# Changing a nanobody against a tail assembly protein

The target is a tail assembly protein, or possibly one domain of it: MTAETDDKVVVRMEDLRRLGYCSGGVRAFFARRNMDYGAFLRDGIGEDELRATGDGMALAAIEEARNGRK

The starting nanobody, numbered sequentially along its chain: QVQLQESGGGLVQPGGSLRLSCTASESISSLSFMGWYRQISGKERELVARIFISIDPPDYSDSVKGRFTITRDNTKNTVYLQMNSLKRGDTAVYYCNAELVRGGRVLNIWGQGTQVTVSS

Predicted complex (target, then binder):
């Protein structure tokens, strides 16, 4: 077994706040999809999991995390 | 540290079936997804199938759609790949893979691989 660090984008709450997303809406989005909101707050969420949702706001969040921290 | 253990590979005739299993050393509910990549000799490792912890449907590569089915059993921390209608082109080392997100970073976790050989 090997664990390798990956260059994939991780989205965190601060990225969503920069886009103006409200915490209640984010929490509800996670709950509807059986995604762990607590784990998201602690560690973030990877772009592949968000991309799988197909949601436009989630896709925008990935791009914000990729570009907006610079 | 999460470890992955594969089993179920082997030799099978074209048209046959195999079922691969991958068991995680910790709860799979803490992983973003689990799945399978394969490496055909002389080629790069490619995605075969992955299943998310969320309600989102599994991803399959086009080459296996309709023939392979990925499922999970959270109580056994195990993911299964049912491979039907196997073709000689499916011969490869199959690697279990999982994603863990921790501290703002993606960790990719890999099993040791199990050989699947489709030959008459």
């Amino acid at each position: 077994m090997t664990a390798e660090t990956d260059d994939k984008v991780v989205v965190r709450m601060e990225d969503l706040r920069r886009l103006g997303y409200c915490s209640g809406g984010v929490r509800a989005f996670f709950a509807r999809r059986n995604m762990d909101y607590g784990a998201f707050l602690r560690d973030g969420i990877g772009e592949d999991e968000l991309r799988a949702t197909g949601d436009g706001m989630a896709l925008a969040a990935i791009e914000e995390a990729r570009n907006g921290r610079k | 540290q999460v470890q992955l253990q594969e089993s179920g590979g082997g030799l099978v005739q074209p048209g046959g079936s195999l079922r691969l299993s991958c068991t995680a050393s910790e709860s799979i509910s803490s992983l973003s997804f689990m799945g399978w990549y394969r490496q055909i000799s002389g080629k790069e490792r490619e995605l075969v199938a992955r299943i998310f912890i969320s309600i989102d449907p599994p991803d399959y590569s086009d080459s296996v759609k309709g023939r392979f089915t990925i499922t999970r059993d959270n109580t056994k921390n195990t993911v299964y790949l049912q491979m039907n209608s196997l073709k000689r082109g499916d011969t490869a080392v199959y690697y279990c893979n999982a994603e863990l997100v921790r501290g703002g970073r993606v960790l990719n976790i890999w099993g040791q691989g199990t050989q699947v050989t489709v030959s008459s």

All structures and binding effects here are computed predictions, not experimental measurements.

Trial 1. The starting design is the first reference, and the change is phenylalanine 52 to asparagine, in CDR2, where the ring rests on target Ala52. The variant is predicted to bind far more weakly. It has no reliably modelled position on the target, perhaps because a small polar amide cannot replace the ring's broad nonpolar surface.

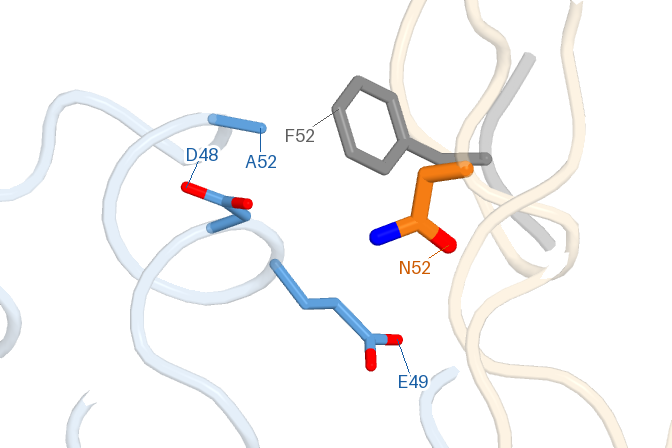
Phenylalanine 52 (gray) to asparagine (orange), overlaid on the reference pose, with target Asp48, Glu49 and Ala52 in blue. The close-ups each come from a single predicted structure, whose polar contacts are dashed; the description keeps to bonds found in a majority of the models.

Trial 2. The same ring on target Ala52 is replaced by changing phenylalanine 52 to proline. The predicted effect is strongly negative, and no dependable complex emerges. Proline also lacks the ring's reach, and its constrained backbone may distort CDR2.

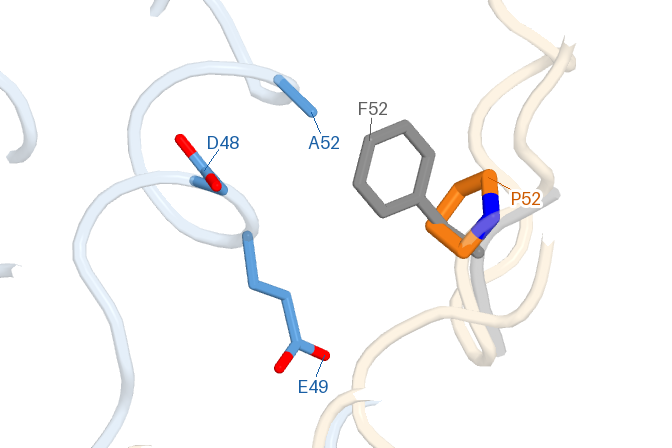
Phenylalanine 52 to proline, overlaid on the reference pose beside target Asp48, Glu49 and Ala52.

Trial 3. CDR3 takes two changes, glycine 104 to leucine and asparagine 108 to tyrosine. Gly104 shares a backbone hydrogen bond with target Asp43, while Asn108 bonds to target Asp6 and the backbone of Glu4. The pair is predicted to be very harmful. The nanobody's placement becomes uncertain, so contacts cannot show which change is responsible.

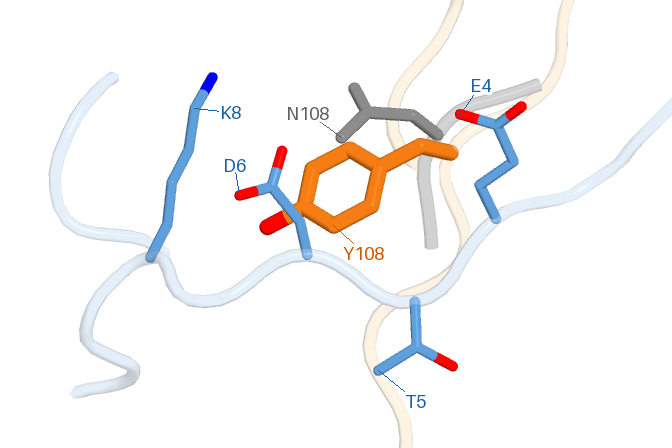
Asparagine 108 to tyrosine, overlaid on the reference pose near target Glu4, Asp6 and Lys8.

Trial 4. Phenylalanine 33 to leucine, in CDR1, accompanies glycine 104 to alanine. Phe33 lies against target Asp48, and Gly104 bonds to the backbone of target Asp43. This combination is computed to be highly unfavorable. No trustworthy pose results; losing the ring may matter, but its effect cannot be separated from alanine's.

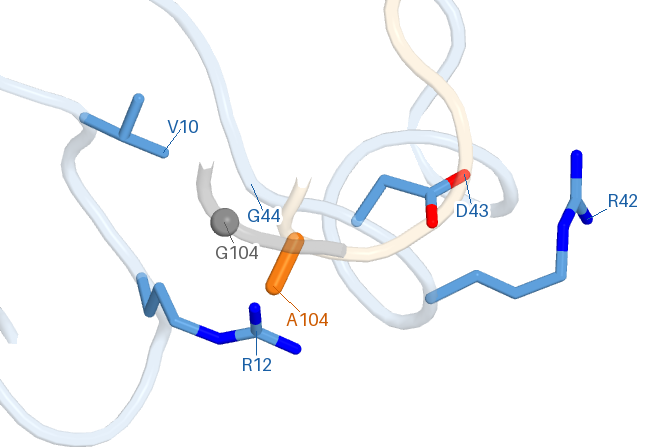
Glycine 104 to alanine, overlaid on the reference pose near target Val10, Arg12 and Asp43.

Trial 5. Serine 32 to alanine removes a CDR1 hydroxyl from a residue that hydrogen-bonds to target Glu49, while glycine 104 to asparagine adds a side chain beside target Asp43. Much weaker binding is predicted. The modelled arrangement is too doubtful to interpret, and either change could be the cause.

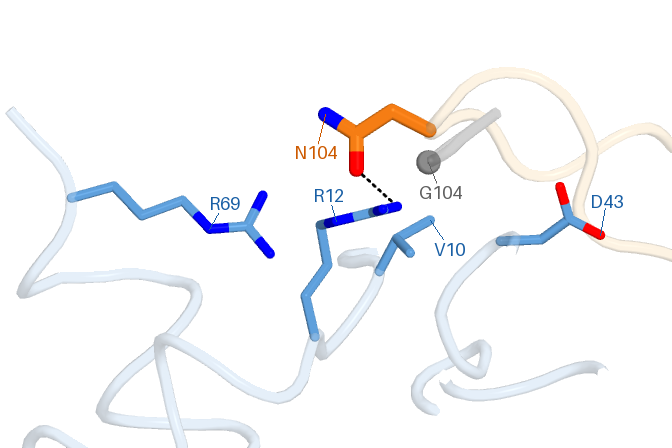
Glycine 104 to asparagine, with target Val10, Arg12, Asp43 and Arg69.

Trial 6. Valine 106 to isoleucine enlarges a CDR3 residue that touches target Asp6 and Lys8 and shares a backbone hydrogen bond with Asp6. The variant is predicted to bind more tightly and becomes the reference. Ile106 leaves Asp6 and lies against target Lys8 and Val10. The extra carbon probably improves nonpolar packing enough to outweigh several losses, including the salt bridge from binder Glu99 to target Lys8 and the backbone bond from binder Asn108 to target Glu4.

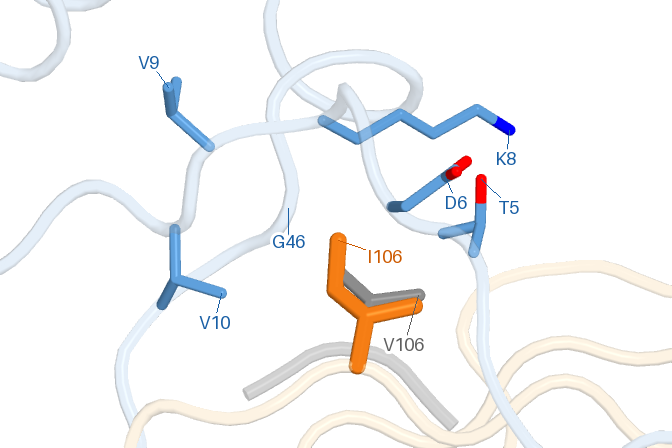
Valine 106 to isoleucine, with target Asp6, Lys8 and Val10.

Trial 7. In CDR2, isoleucine 55 to leucine comes with proline 58 to isoleucine. Ile55 touches target Arg33 and bonds to its backbone, whereas Pro58 has no lasting target contact. The predicted effect is positive, and both changes enter the reference. Leu55 trades Arg33 for target Met35, Glu49, Ala52 and Thr53, while Ile58 finds no consistent partner. Binder Phe52 gains contact with target Asp48, and binder Asp56 loses its salt bridge to Arg33. Leucine's shape may suit this partly nonpolar patch, although removing proline could also help the loop adjust.

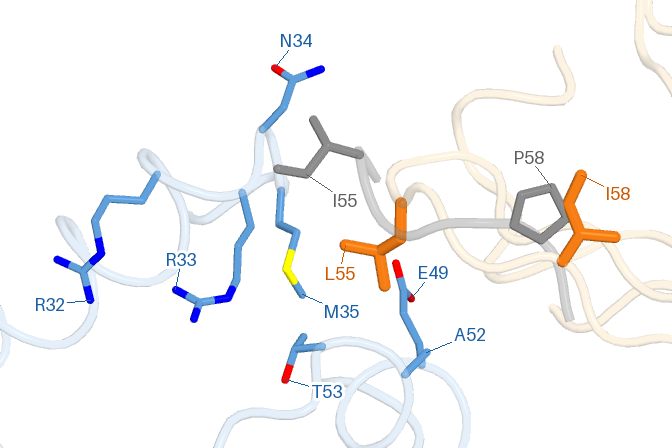
Isoleucine 55 to leucine and proline 58 to isoleucine, with target Arg33, Met35, Glu49, Ala52 and Thr53.

Trial 8. Phenylalanine 52 to asparagine is tried on the updated reference, where the ring spans target Asp48, Glu49 and Ala52. It is again predicted to be very harmful, leaving no credible pose. The neighboring changes apparently cannot compensate for removing the ring from this target helix.

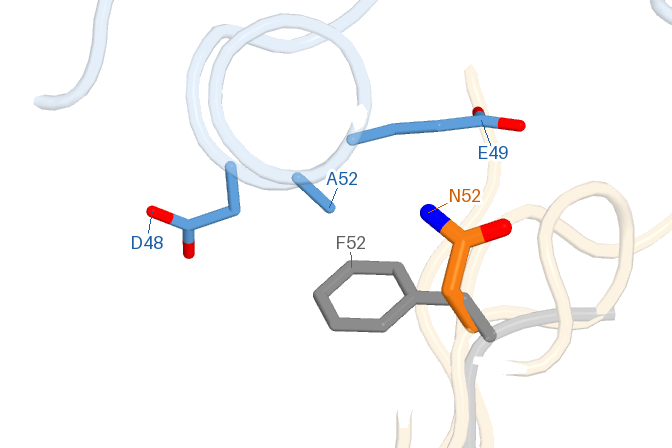
Phenylalanine 52 to asparagine, overlaid on the reference pose with target Asp48, Glu49 and Ala52.

Trial 9. Glycine 103 to serine alters a CDR3 residue whose backbone hydrogen-bonds to target Asp43. The change is predicted to be harmless but brings no clear gain, so the reference keeps glycine. Ser103 makes the same bond, suggesting that a small side chain fits without contributing much.

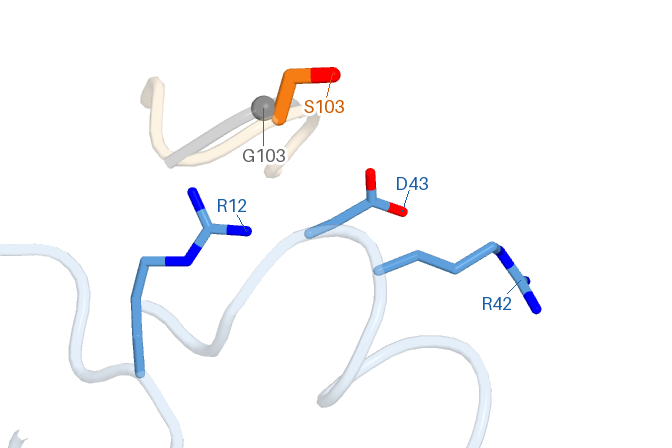
Glycine 103 to serine, with target Arg12, Arg42 and Asp43.

Trial 10. Phenylalanine 33 to histidine is paired with leucine 55 to asparagine. Phe33 now only grazes target Asp48, while Leu55 covers target Met35, Glu49, Ala52 and Thr53. The pair is computed to be strongly unfavorable. His33 still grazes Asp48, but Asn55 merely brushes target Arg33, and binder Ser54 picks up contacts with Met35 and Glu49. Lost leucine packing is a plausible cause, though histidine may contribute.

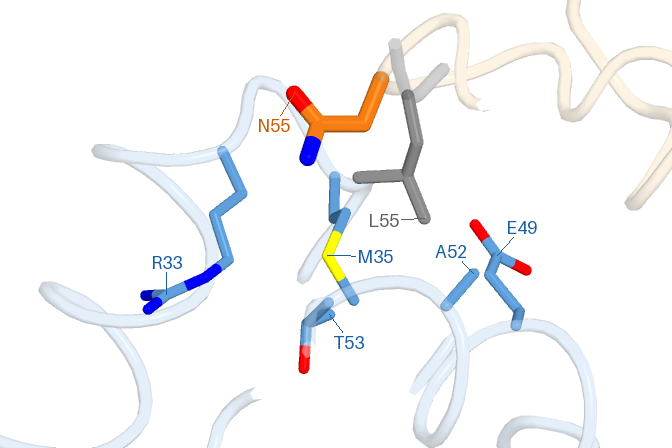
Leucine 55 to asparagine, with target Arg33, Met35, Glu49, Ala52 and Thr53.

Trial 11. The changes are arginine 50 to methionine, in CDR2, and glycine 103 to leucine. Arg50 lies against target Asp48 and forms a salt bridge with it, close to the like charge of target Lys8; Gly103 bonds to target Asp43. The variant is predicted to bind far more weakly, and its position is unresolved. Neutral methionine cannot keep the salt bridge, which may explain this, but leucine's role is unknown.

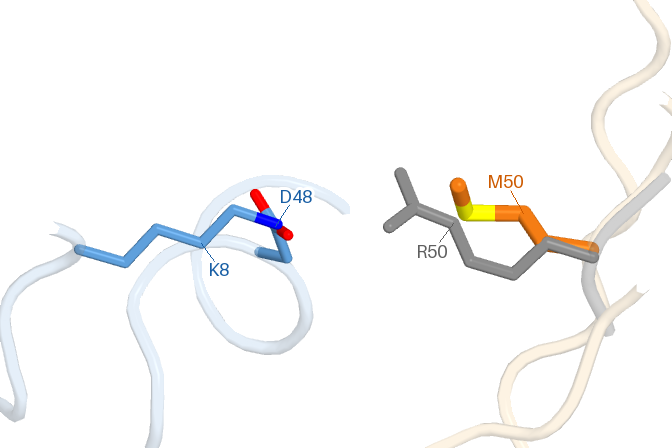
Arginine 50 to methionine, overlaid on the reference pose with target Lys8 and Asp48.

Trial 12. Glycine 104 to phenylalanine places a large ring on the residue that pairs with the backbone of target Asp43. The predicted effect is roughly neutral, and the reference stands. Phe104 keeps that bond and touches target Val10, Arg12, Arg42, Asp43 and Gly44, while binder Asn108 loses its hydrogen bond to target Asp6. Gains and losses may cancel. Since a ring fits here, the earlier results involving position 104 cannot simply be blamed on lack of room.

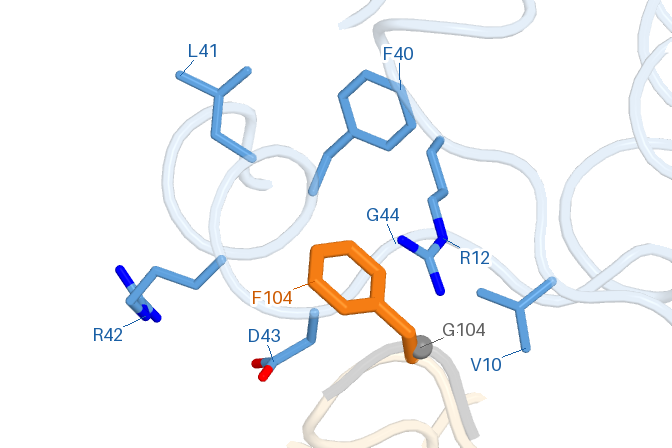
Glycine 104 to phenylalanine, with target Val10, Arg12, Arg42, Asp43 and Gly44.

Trial 13. Proline 57 to valine changes a CDR2 residue in marginal contact with target Ala52. It is predicted to be helpful and joins the reference. Val57 is just as marginal, but binder Leu55 now also reaches target Arg33. The benefit may be indirect, with release of proline's constraint letting the loop settle better.

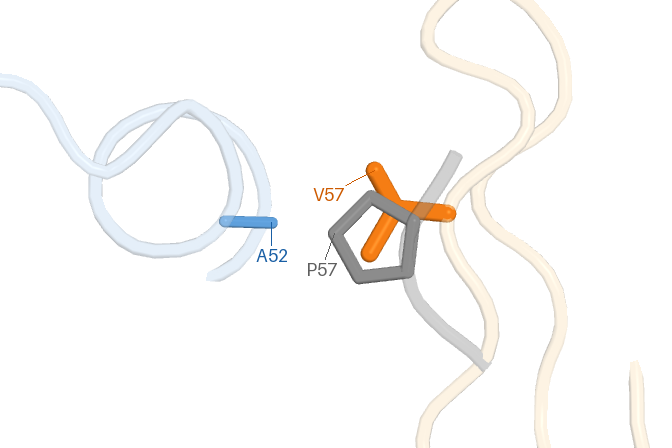
Proline 57 to valine, with target Ala52.

Trial 14. Phenylalanine 33 to tyrosine comes with isoleucine 106 to tyrosine. Phe33 skims target Asp48, and Ile106 rests on target Lys8 and Val10. The predicted effect is strongly negative. Yet Tyr33 hydrogen-bonds to Lys8, binder Glu99 regains its salt bridge, and Tyr106 adds packing on target Val9 and Gly46 and bonds to the backbone of target Val9 and Glu47. Binder Leu55 loses target Arg33, but overall the contacts do not explain the result.

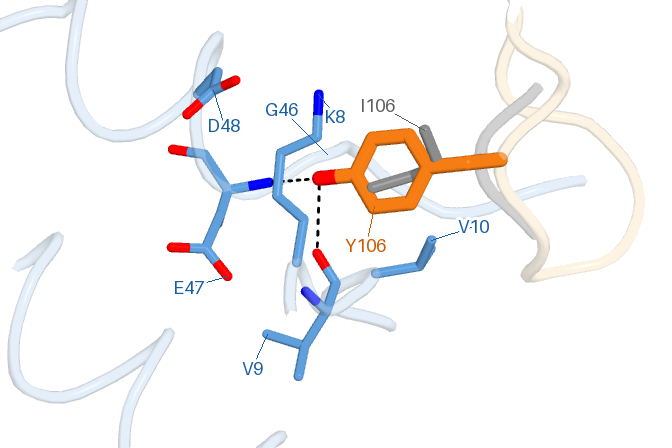
Isoleucine 106 to tyrosine, with target Lys8, Val9, Val10, Gly46 and Glu47.

Trial 15. Arginine 50 to leucine is combined with arginine 102 to lysine, in CDR3. Arg50 bridges to target Asp48 near target Lys8, while Arg102 hardly reaches target Asp43. This variant is predicted to bind much more weakly. Leu50 holds no stable contact, Lys102 stays peripheral, and the nanobody shifts, with Leu55 losing target Arg33. As in trial 11, the salt bridge seems worth more than relief from the nearby positive charge, though neither trial isolates it.

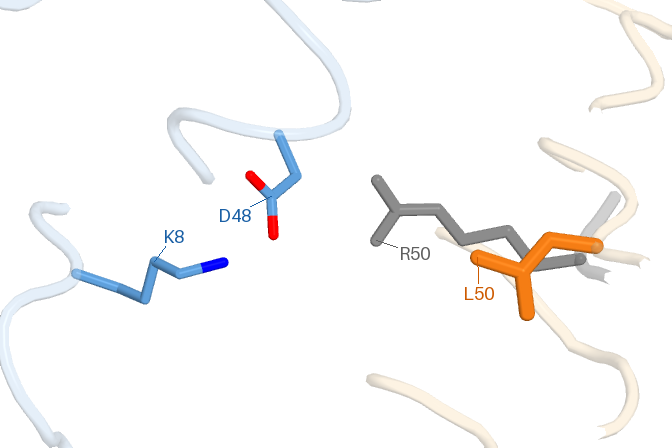
Arginine 50 to leucine, with target Lys8 and Asp48.

Trial 16. Glycine 103 to proline accompanies isoleucine 106 to leucine. Gly103 bonds through its backbone to target Asp43, and Ile106 contacts target Lys8 and Val10. The pair is computed to be unfavorable. Leu106 keeps both partners, but Pro103 only rests against Asp43, and binder Gly104 loses its backbone bond too. Proline has no amide hydrogen to donate and may reshape the turn, although leucine could share the cost.

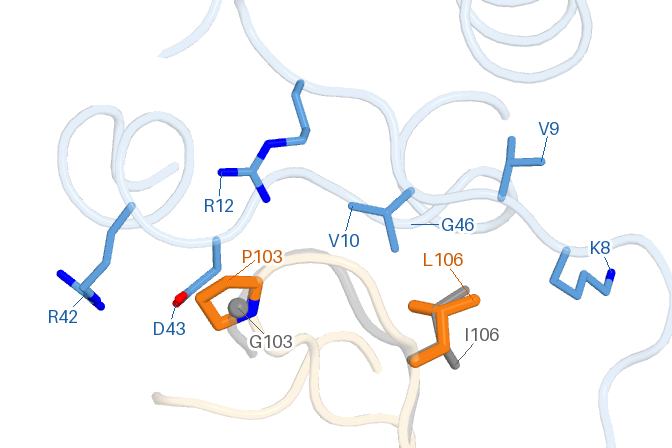
Glycine 103 to proline and isoleucine 106 to leucine, with target Lys8, Val10 and Asp43.

The best design is the reference from trial 13, which is predicted to bind far more tightly than the start. It carries isoleucine 55 to leucine, proline 57 to valine, proline 58 to isoleucine and valine 106 to isoleucine.

Its sequence is: QVQLQESGGGLVQPGGSLRLSCTASESISSLSFMGWYRQISGKERELVARIFISLDVIDYSDSVKGRFTITRDNTKNTVYLQMNSLKRGDTAVYYCNAELVRGGRILNIWGQGTQVTVSS

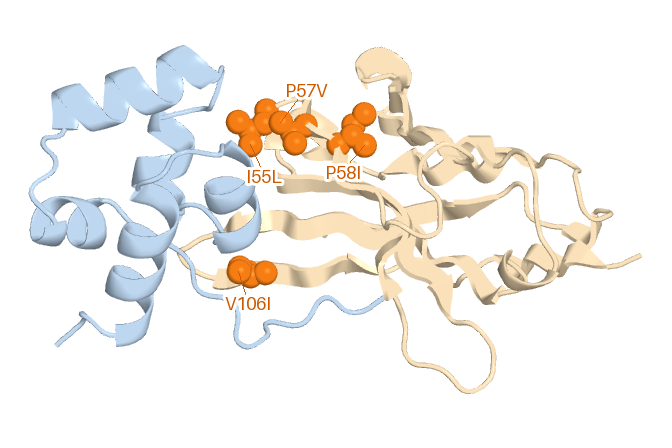
The final complex, with the target pale blue, the nanobody pale orange and the changed side chains as orange spheres.

For this target, the predictions favor nonpolar packing at two sites. In CDR2, aromatic Phe52 covers target Asp48, Glu49 and Ala52, and aliphatic Leu55 meets target Arg33, Met35, Ala52 and Thr53, with valine preferred over proline at nearby position 57. In CDR3, isoleucine at 106 suits target Lys8 and Val10. The favored design also keeps its polar links: Arg50 to target Asp48, Ser32 to target Glu49, and the backbone at 103 and 104 to target Asp43. Serine at 103 or phenylalanine at 104 is tolerated without clear gain.

The predictions argue most directly against asparagine or proline at 52. With less certainty, because the changes come in pairs, they discourage an uncharged residue at 50, asparagine at 55, proline at 103, tyrosine at 106 and replacing Phe33. Extra contacts alone do not ensure tighter predicted binding.